Student: The target is a peptidoglycan binding-like domain-containing protein from Bacillota, possibly just one domain of it: MNDADFYIGKPIRSLQTMLRVIAAADEAIPQVVPDGIYGPDTEAAVTAFQARHDLPPTGEADQATWNRVVDAYLKLGSFVLPIEALRIRWQPQQSIDAGEENLHLFPIQAMLAALPTRYCNLSAPPIDGAHGAASVAAVRQLQTLCGLPANGSVDQTTWDHLCKLYALASGDGDVVRL

The starting design is a 77-residue minibinder: MSEEKVREKLLKNGFTEKEAKRVLDFIEKKGLGKNDEGRDILVGMFIIIKAILNRPLSDDDFDKILERVFRFLYRLQ

Predicted starting complex, target first:
């Protein structure tokens, strides 16, 4: 399996979930059901969102559109964050290193804890928001599985691969990346 | 968010009645009222964690994870 197979589509259900919440606060945006299918209802909601936010109204969820949807969603104060939305707050040179604490580690550690049912070479870390020895070891195992440098730090690339493996373990790379 | 809205959100996100009560009892025990912004973040993060795990949690694991999120958000080490 090559990298192109891991990059099939955006996390459609996450986009739809964010748009549903945004549409509840803005009547100009049509309602959408988070069904994981990028169909006409999703196109219409994306087109309306783009028009409302001064983006080209293409109906396609390009990177600029995705970033703006995430920003609008976070500004509404919702506590249900799609996993892909966490990527947008991550600076390219920034990492979570051994011994650090970070709120983002809770979904990371939960994802790592969900993978061993599918991948026997991975261990489940504690879900505690702290990058202690067991958490670092779990990340190194993930990195080895993905062919990345096994340094145990969670950077953007490590996070991206974790999200893809989690989506594959859930049985659909196009449907859900919580 | 009122406690009733918290309960409704938990149930809508796949929590059983027992599980939702367990979260609400935790909130009450910690004294977290409806105007406490950390409470709503706690509930949201726990919903996310449970959805990601996508499996039943033992009572011990349930309480342990909930306590760890609480301690993180309120800086209790």
């Amino acid at each position: 399996m090559n990298d192109a197979d891991f990059y099939i589509g955006k996390p459609i259900r996450s986009l739809q979930t964010m748009l549903r919440v945004i549409a509840a606060a803005d009547e100009a945006i049509p309602q959408v059901v988070p069904d994981g299918i990028y169909g006409p209802d999703t196109e219409a909601a994306v087109t309306a969102f783009q028009a409302r936010h001064d983006l080209p109204p293409t109906g396609e969820a390009d990177q600029a559109t995705w970033n703006r949807v995430v920003d609008a969603y976070l500004k509404l104060g919702s506590f249900v964050l799609p996993i892909e939305a966490l990527r947008i707050r991550w600076q390219p040179q920034q990492s979570i290193d051994a011994g650090e604490e970070n709120l983002h580690l809770f979904p990371i550690q939960a994802m790592l804890a969900a993978l061993p049912t599918r991948y026997c070479n991975l261990s489940a870390p504690p879900i505690d928001g702290a990058h202690g020895a067991a958490s670092v070891a779990a990340v190194r195992q993930l990195q080895t599985l993905c062919g990345l440098p096994a340094n145990g730090s969670v950077d953007q690339t490590t996070w991206d691969h974790l999200c893809k493996l989690y989506a594959l373990a859930s049985g659909d790379g196009d449907v859900v990346r919580l | 968010m009122s406690e009733e809205k918290v309960r409704e959100k938990l149930l809508k996100n796949g929590f059983t009645e027992k599980e939702a009560k367990r979260v609400l009892d935790f909130i009450e025990k910690k004294g977290l009222g409806k105007n406490d912004e950390g409470r709503d973040i706690l509930v949201g993060m726990f919903i996310i964690i449970k959805a990601i795990l996508n499996r039943p949690l033992s009572d011990d694991d349930f309480d342990k994870i909930l306590e760890r999120v609480f301690r993180f958000l309120y800086r209790l080490q």

How does it sit?

Tutor: Every structure and outcome here is a computed prediction, with no binding measurements behind it. The binder's third helix lays Met45, Ile49, Ile52 and Leu53 across a largely nonpolar target patch that includes Phe106, Pro107, Ala110 and Ile127. From its fourth helix, Ile65 meets target Ile127, Arg68 meets Asp128, and Val69 and Phe72 meet Phe106. This design is our first reference, the best so far, on which each candidate is built and judged.

Student: What does D40Y/R68V do to the binder?

Tutor: Predicted affinity falls sharply, and no reliable pose emerges. Asp40 has no steady contact, while Arg68 lies against target Asp128. Valine lacks arginine's reach and charge, which may matter, though either substitution could be responsible.

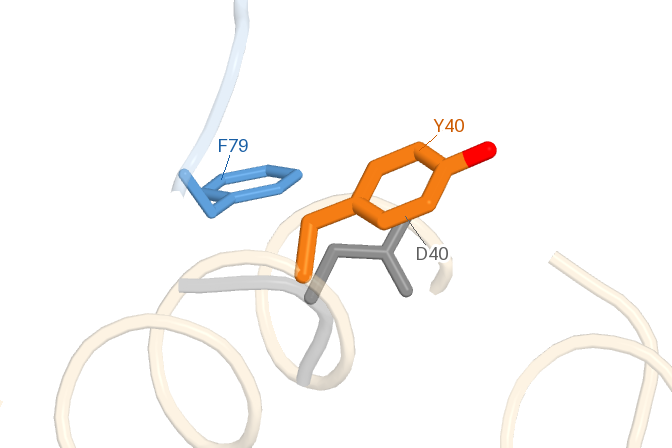
D40Y near target Phe79, with the old side chain gray, the new one orange and target residues blue. These views use one predicted model apiece and draw its polar contacts as dashes; the description keeps to bonds found in a majority of the models.

Student: And I41D/I52W?

Tutor: It scores far below the reference. Position 41 stays off the interface. Trp52 keeps isoleucine's backbone hydrogen bond to target Tyr166 but trades Pro107 and Ala110 for Ile83. The binder shifts and its Leu53 leaves target Ala110, suggesting the ring is too bulky.

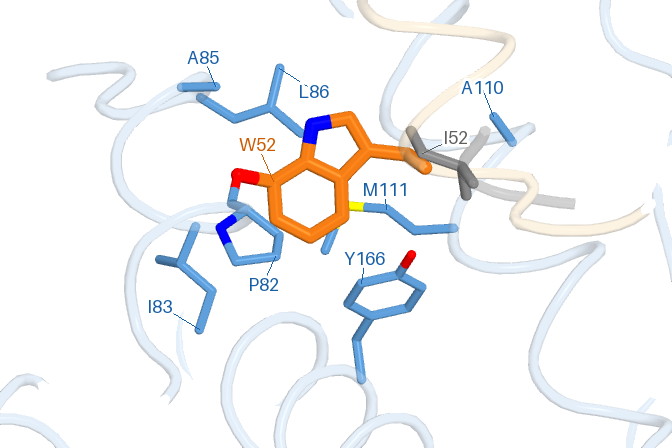
I52W with target Ile83, Ala110, Met111 and Tyr166.

Student: How about K9R/F72N?

Tutor: The calculation strongly disfavors it and cannot place it with confidence. Lys9 only grazes target Phe79, but Phe72 covers Glu101, Asn102, Leu103, Phe106 and Gly129. Polar asparagine probably suits the leucine and phenylalanine there poorly.

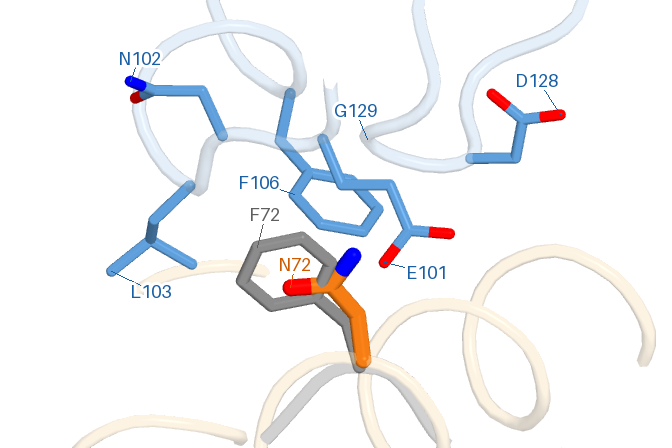
F72N with target Glu101, Asn102, Leu103 and Phe106.

Student: What happens with I48M/R55Q?

Tutor: Predicted affinity is about unchanged, so the reference stays. In a shifted pose, position 48 moves from target Leu81 to Pro107, and binder Leu53 loses Ala110. Gln55, like the arginine, merely brushes target Ala113 and Ala114, now with Thr117 too.

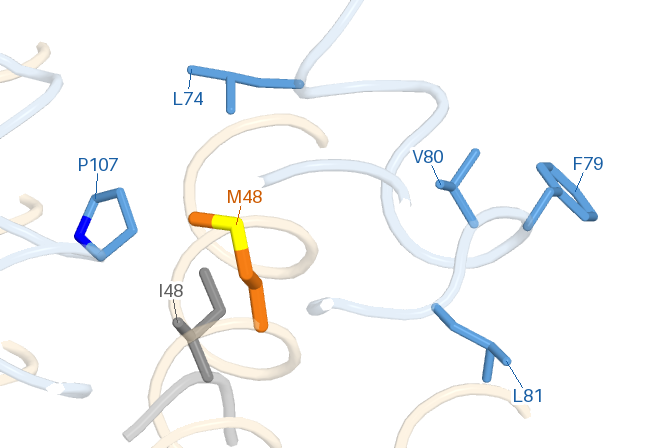
I48M with target Leu81 and Pro107.

Student: And K9L/L53F?

Tutor: The predicted effect is strongly negative, leaving no dependable pose. Position 9 is peripheral, whereas Leu53 fits against target Ala110, Ala113 and Ile127. A rigid ring may not fit there, although K9L could contribute.

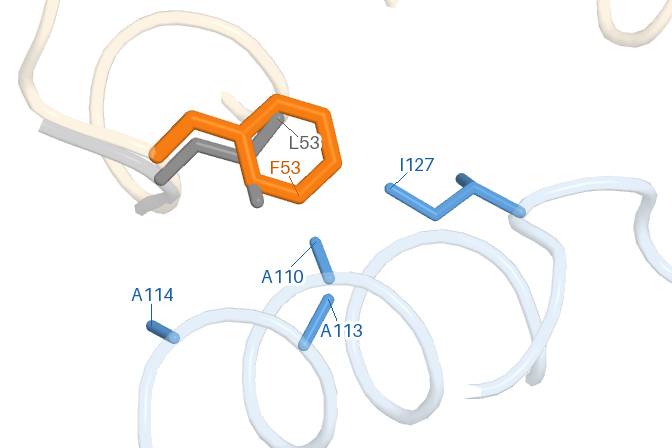
L53F with target Ala110, Ala113 and Ile127.

Student: What about E37D/Q77F?

Tutor: It is predicted to weaken binding. Neither acid at 37 holds a contact, and Phe77 gives up glutamine's faint touch on target Glu101. The pose moves, but these contacts hardly explain the decline.

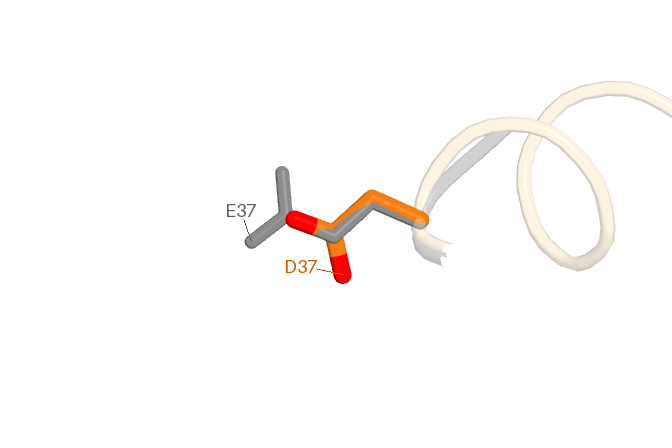
E37D, with no target residue close enough to draw.

Student: How does I65V/F72Y fare?

Tutor: Predicted affinity drops steeply. The shorter Val65 no longer reaches target Ile127. Tyr72 adds a hydrogen bond to the backbone of target Leu103 but loses Gly129 as the binder shifts. The new bond does not rescue the pair.

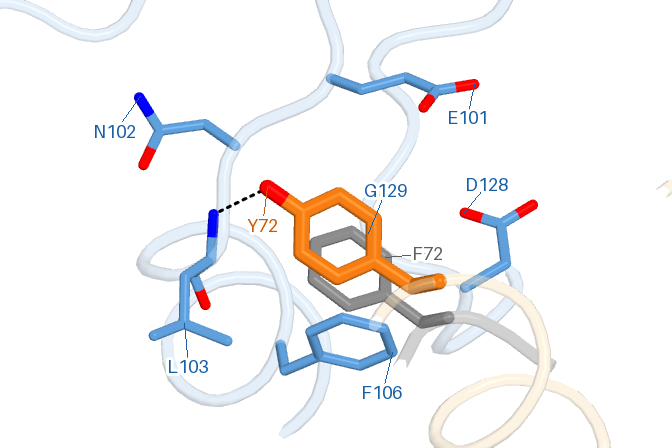
F72Y with target Leu103, Phe106 and Gly129.

Student: And L53D/F72M?

Tutor: It is heavily disfavored by the calculation, with no trustworthy pose. Aspartate brings a charge to where leucine meets target Ala110 and Ile127, which is probably costly. Methionine also replaces the ring beside target Phe106, so the two effects are entangled.

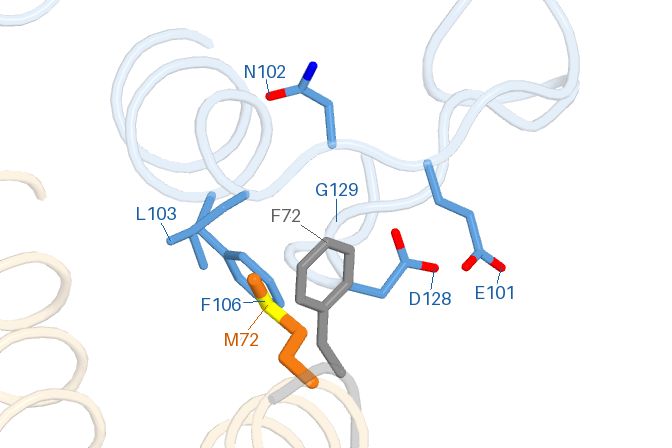
F72M with target Asn102, Leu103 and Phe106.

Student: What does F72V/R75K do?

Tutor: Predicted affinity rises, making this the new reference. Val72 keeps target Asn102, Leu103 and Phe106 while releasing Glu101 and Gly129. In the adjusted pose, binder Arg68 gains a salt bridge to target Glu101, packing against Phe106 and a hydrogen bond to the Asp128 backbone. The smaller valine plausibly makes room for it. Position 75 has no steady contact either way, but R75K may still contribute.

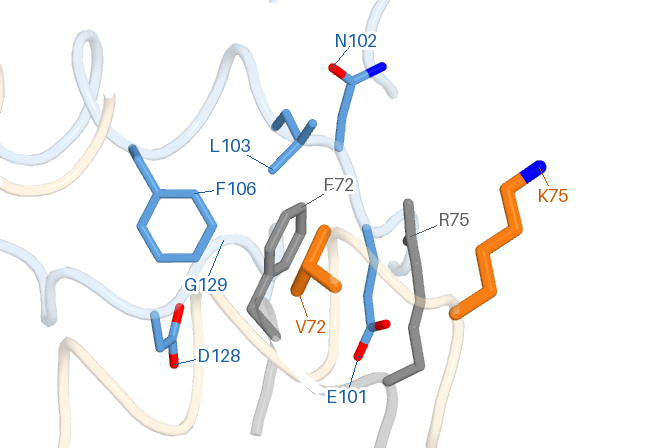
F72V/R75K with target Glu101, Leu103, Phe106 and Asp128.

Student: And K12F/G44Y?

Tutor: It scores level with the reference and is not kept. Both positions go from no steady contact to touching the target's tail, Phe12 at Arg177 and Tyr44 at Leu178. Binder Asn13 also hydrogen-bonds to the Arg177 backbone. Contacts with a chain end, often mobile, may be worth little.

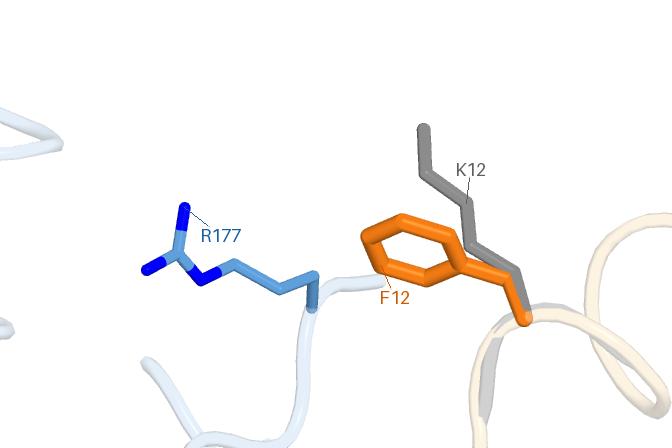
K12F with target Arg177.

Student: How about D36P/I49V?

Tutor: The predicted effect is neutral, and the reference holds. Loop position 36 stays off the target, and Val49 retains isoleucine's contacts with target Phe106 and Ile127, so a smaller branched residue seems tolerable. Binder Val72 also picks up target Glu101 and Gly129.

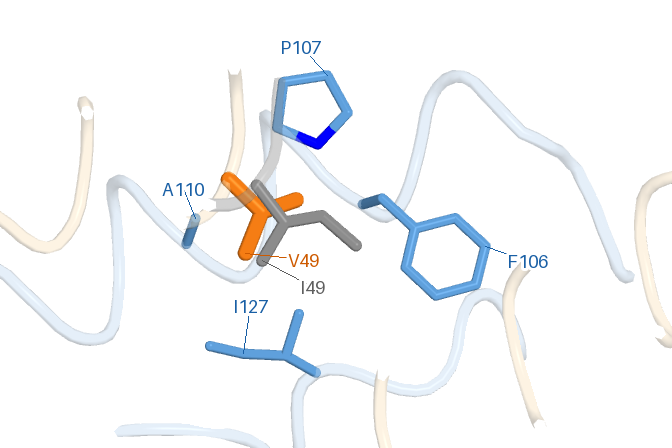
I49V with target Phe106 and Ile127.

Student: And I65A/R68L?

Tutor: This is predicted to weaken binding greatly, and the pose becomes uncertain. Alanine is probably too short to replace Ile65 against target Ile127, and leucine cannot make Arg68's salt bridge to target Glu101.

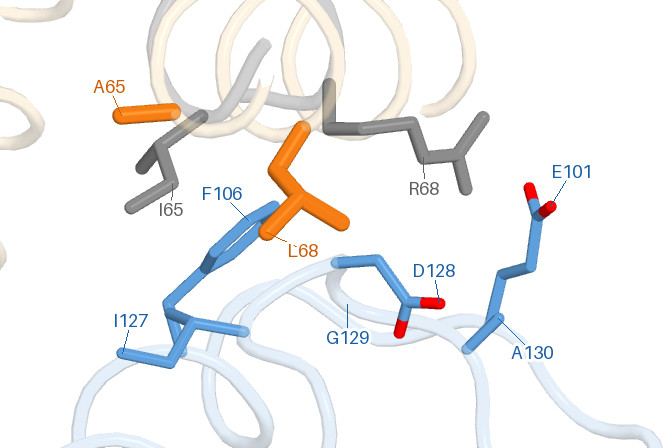
I65A/R68L with target Glu101, Phe106, Ile127 and Asp128.

Student: What comes of I48S/V69K?

Tutor: It scores far lower, with no convincing placement. Ile48 only skims target Pro107 in the reference, but Val69 rests on Phe106. Lysine's charge in that nonpolar contact is a likely problem, though serine could also unsettle the binder's helix.

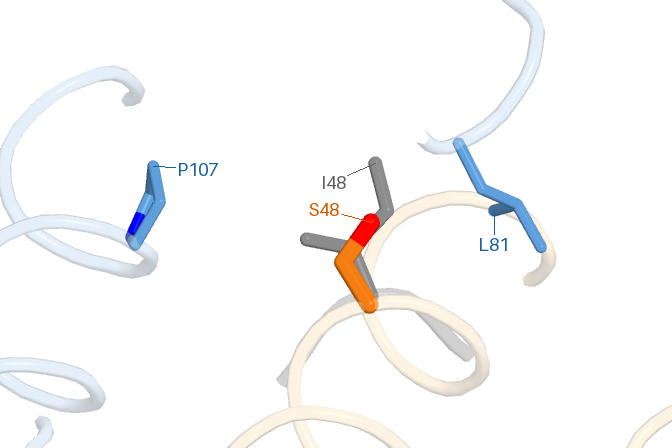
I48S with target Leu81 and Pro107.

Student: And I52W/R68Q?

Tutor: Predicted affinity falls a long way. Trp52 keeps the backbone bond to target Tyr166 but loses packing on that residue, Ile83 and Ala110. Gln68 still touches target Phe106 and Asp128, without the salt bridge or hydrogen bond. As the binder shifts, its Leu53 leaves target Ala110 and its Val72 leaves Asn102. Both Trp52 candidates thus lose the same Leu53 contact.

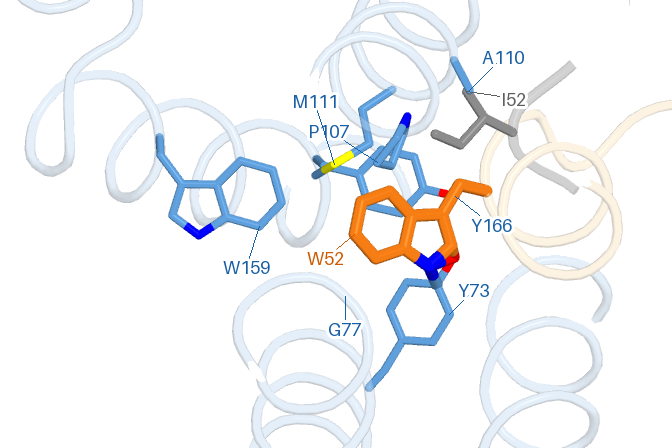
I52W with target Pro107, Ala110, Met111 and Tyr166.

Student: What about N13Y/G44D?

Tutor: The calculation favors it, and it becomes the reference. Neither original residue has a steady contact. Tyr13 just brushes target Ala85, Asp44 holds no contact, and the pose shifts. These contacts leave the gain unexplained, and neither substitution can take sole credit.

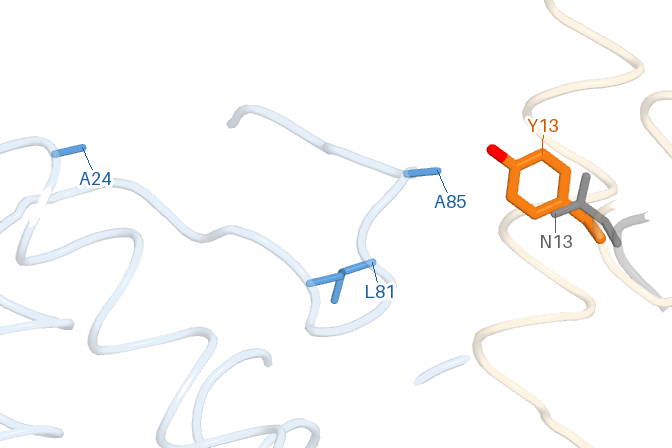
N13Y with target Ala24, Leu81 and Ala85.

Student: And R55W/I65K?

Tutor: The predicted effect is large and negative. The binder moves, Trp55 loses arginine's light touch on target Ala113 and Ala114, and Lys65 loses Ile127. Charged lysine is probably a poor partner for that nonpolar side chain.

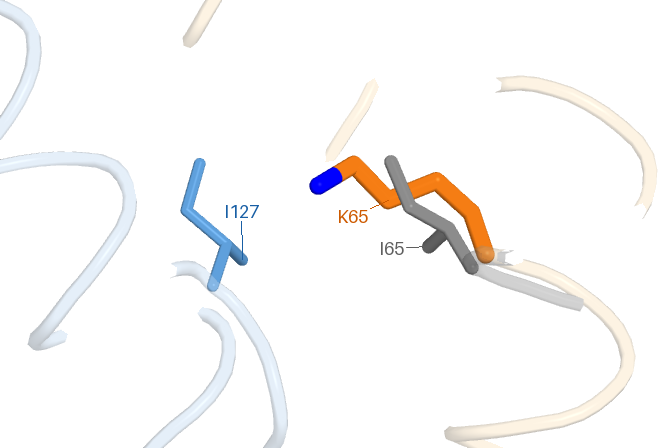
I65K with target Ile127.

Student: How does R68N/V69A fare?

Tutor: It scores below the reference. Both new residues still touch target Phe106. Asn68 loses the Glu101 salt bridge, and its hydrogen bond goes to the backbone of target Ile127 instead of Asp128. In the shifted pose, binder Arg71 takes over the bridge, perhaps softening the loss, while Val72 leaves target Asn102.

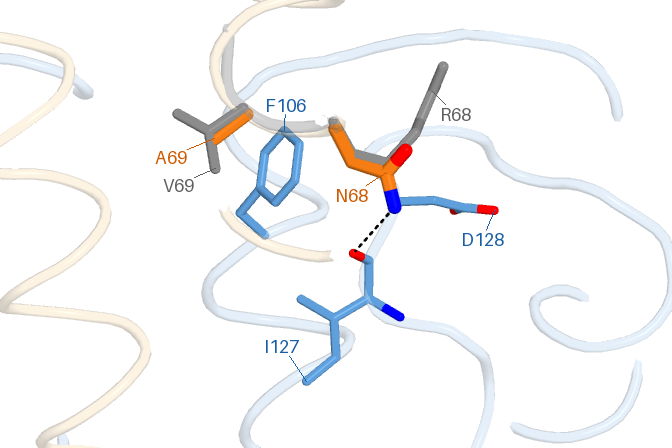
R68N/V69A with target Phe106, Ile127 and Asp128.

Student: Which design is best overall?

Tutor: The one carrying N13Y/G44D/F72V/R75K. It scores far above the start, and its interface is predicted with confidence.

Its sequence is: MSEEKVREKLLKYGFTEKEAKRVLDFIEKKGLGKNDEGRDILVDMFIIIKAILNRPLSDDDFDKILERVFRVLYKLQ

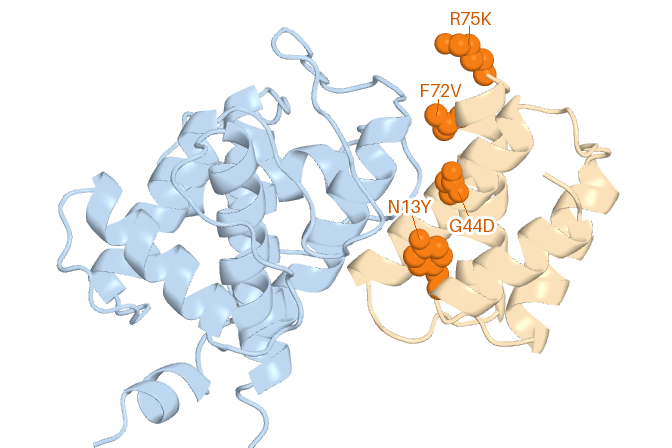
The final complex, with the target pale blue, the binder pale orange and the side chains differing from the start as orange spheres.

Student: So what does this target want from a binder?

Tutor: The predictions favor medium-sized nonpolar side chains around target Phe106. Binder Met45, Ile49, Val69 and Val72 all meet that ring, and Leu73 covers nearby target Leu103. Ile52 fills the site by target Pro107, Ala110, Met111 and Tyr166, while Leu53 and Ile65 press on target Ile127. At the polar edge, they favor a long, positive Arg68 reaching target Glu101 and the Asp128 backbone, with compact valine beside it at 72.

Since substitutions come in pairs, the cautions are inferences. The predictions argue against large rings at binder positions 52 and 53, charges at 53, 65 and 69, a shorter side chain at 65, polar ones at 72, and replacing Arg68. Valine at 49 appears acceptable, and extra contacts with the target's tail bring no clear predicted gain.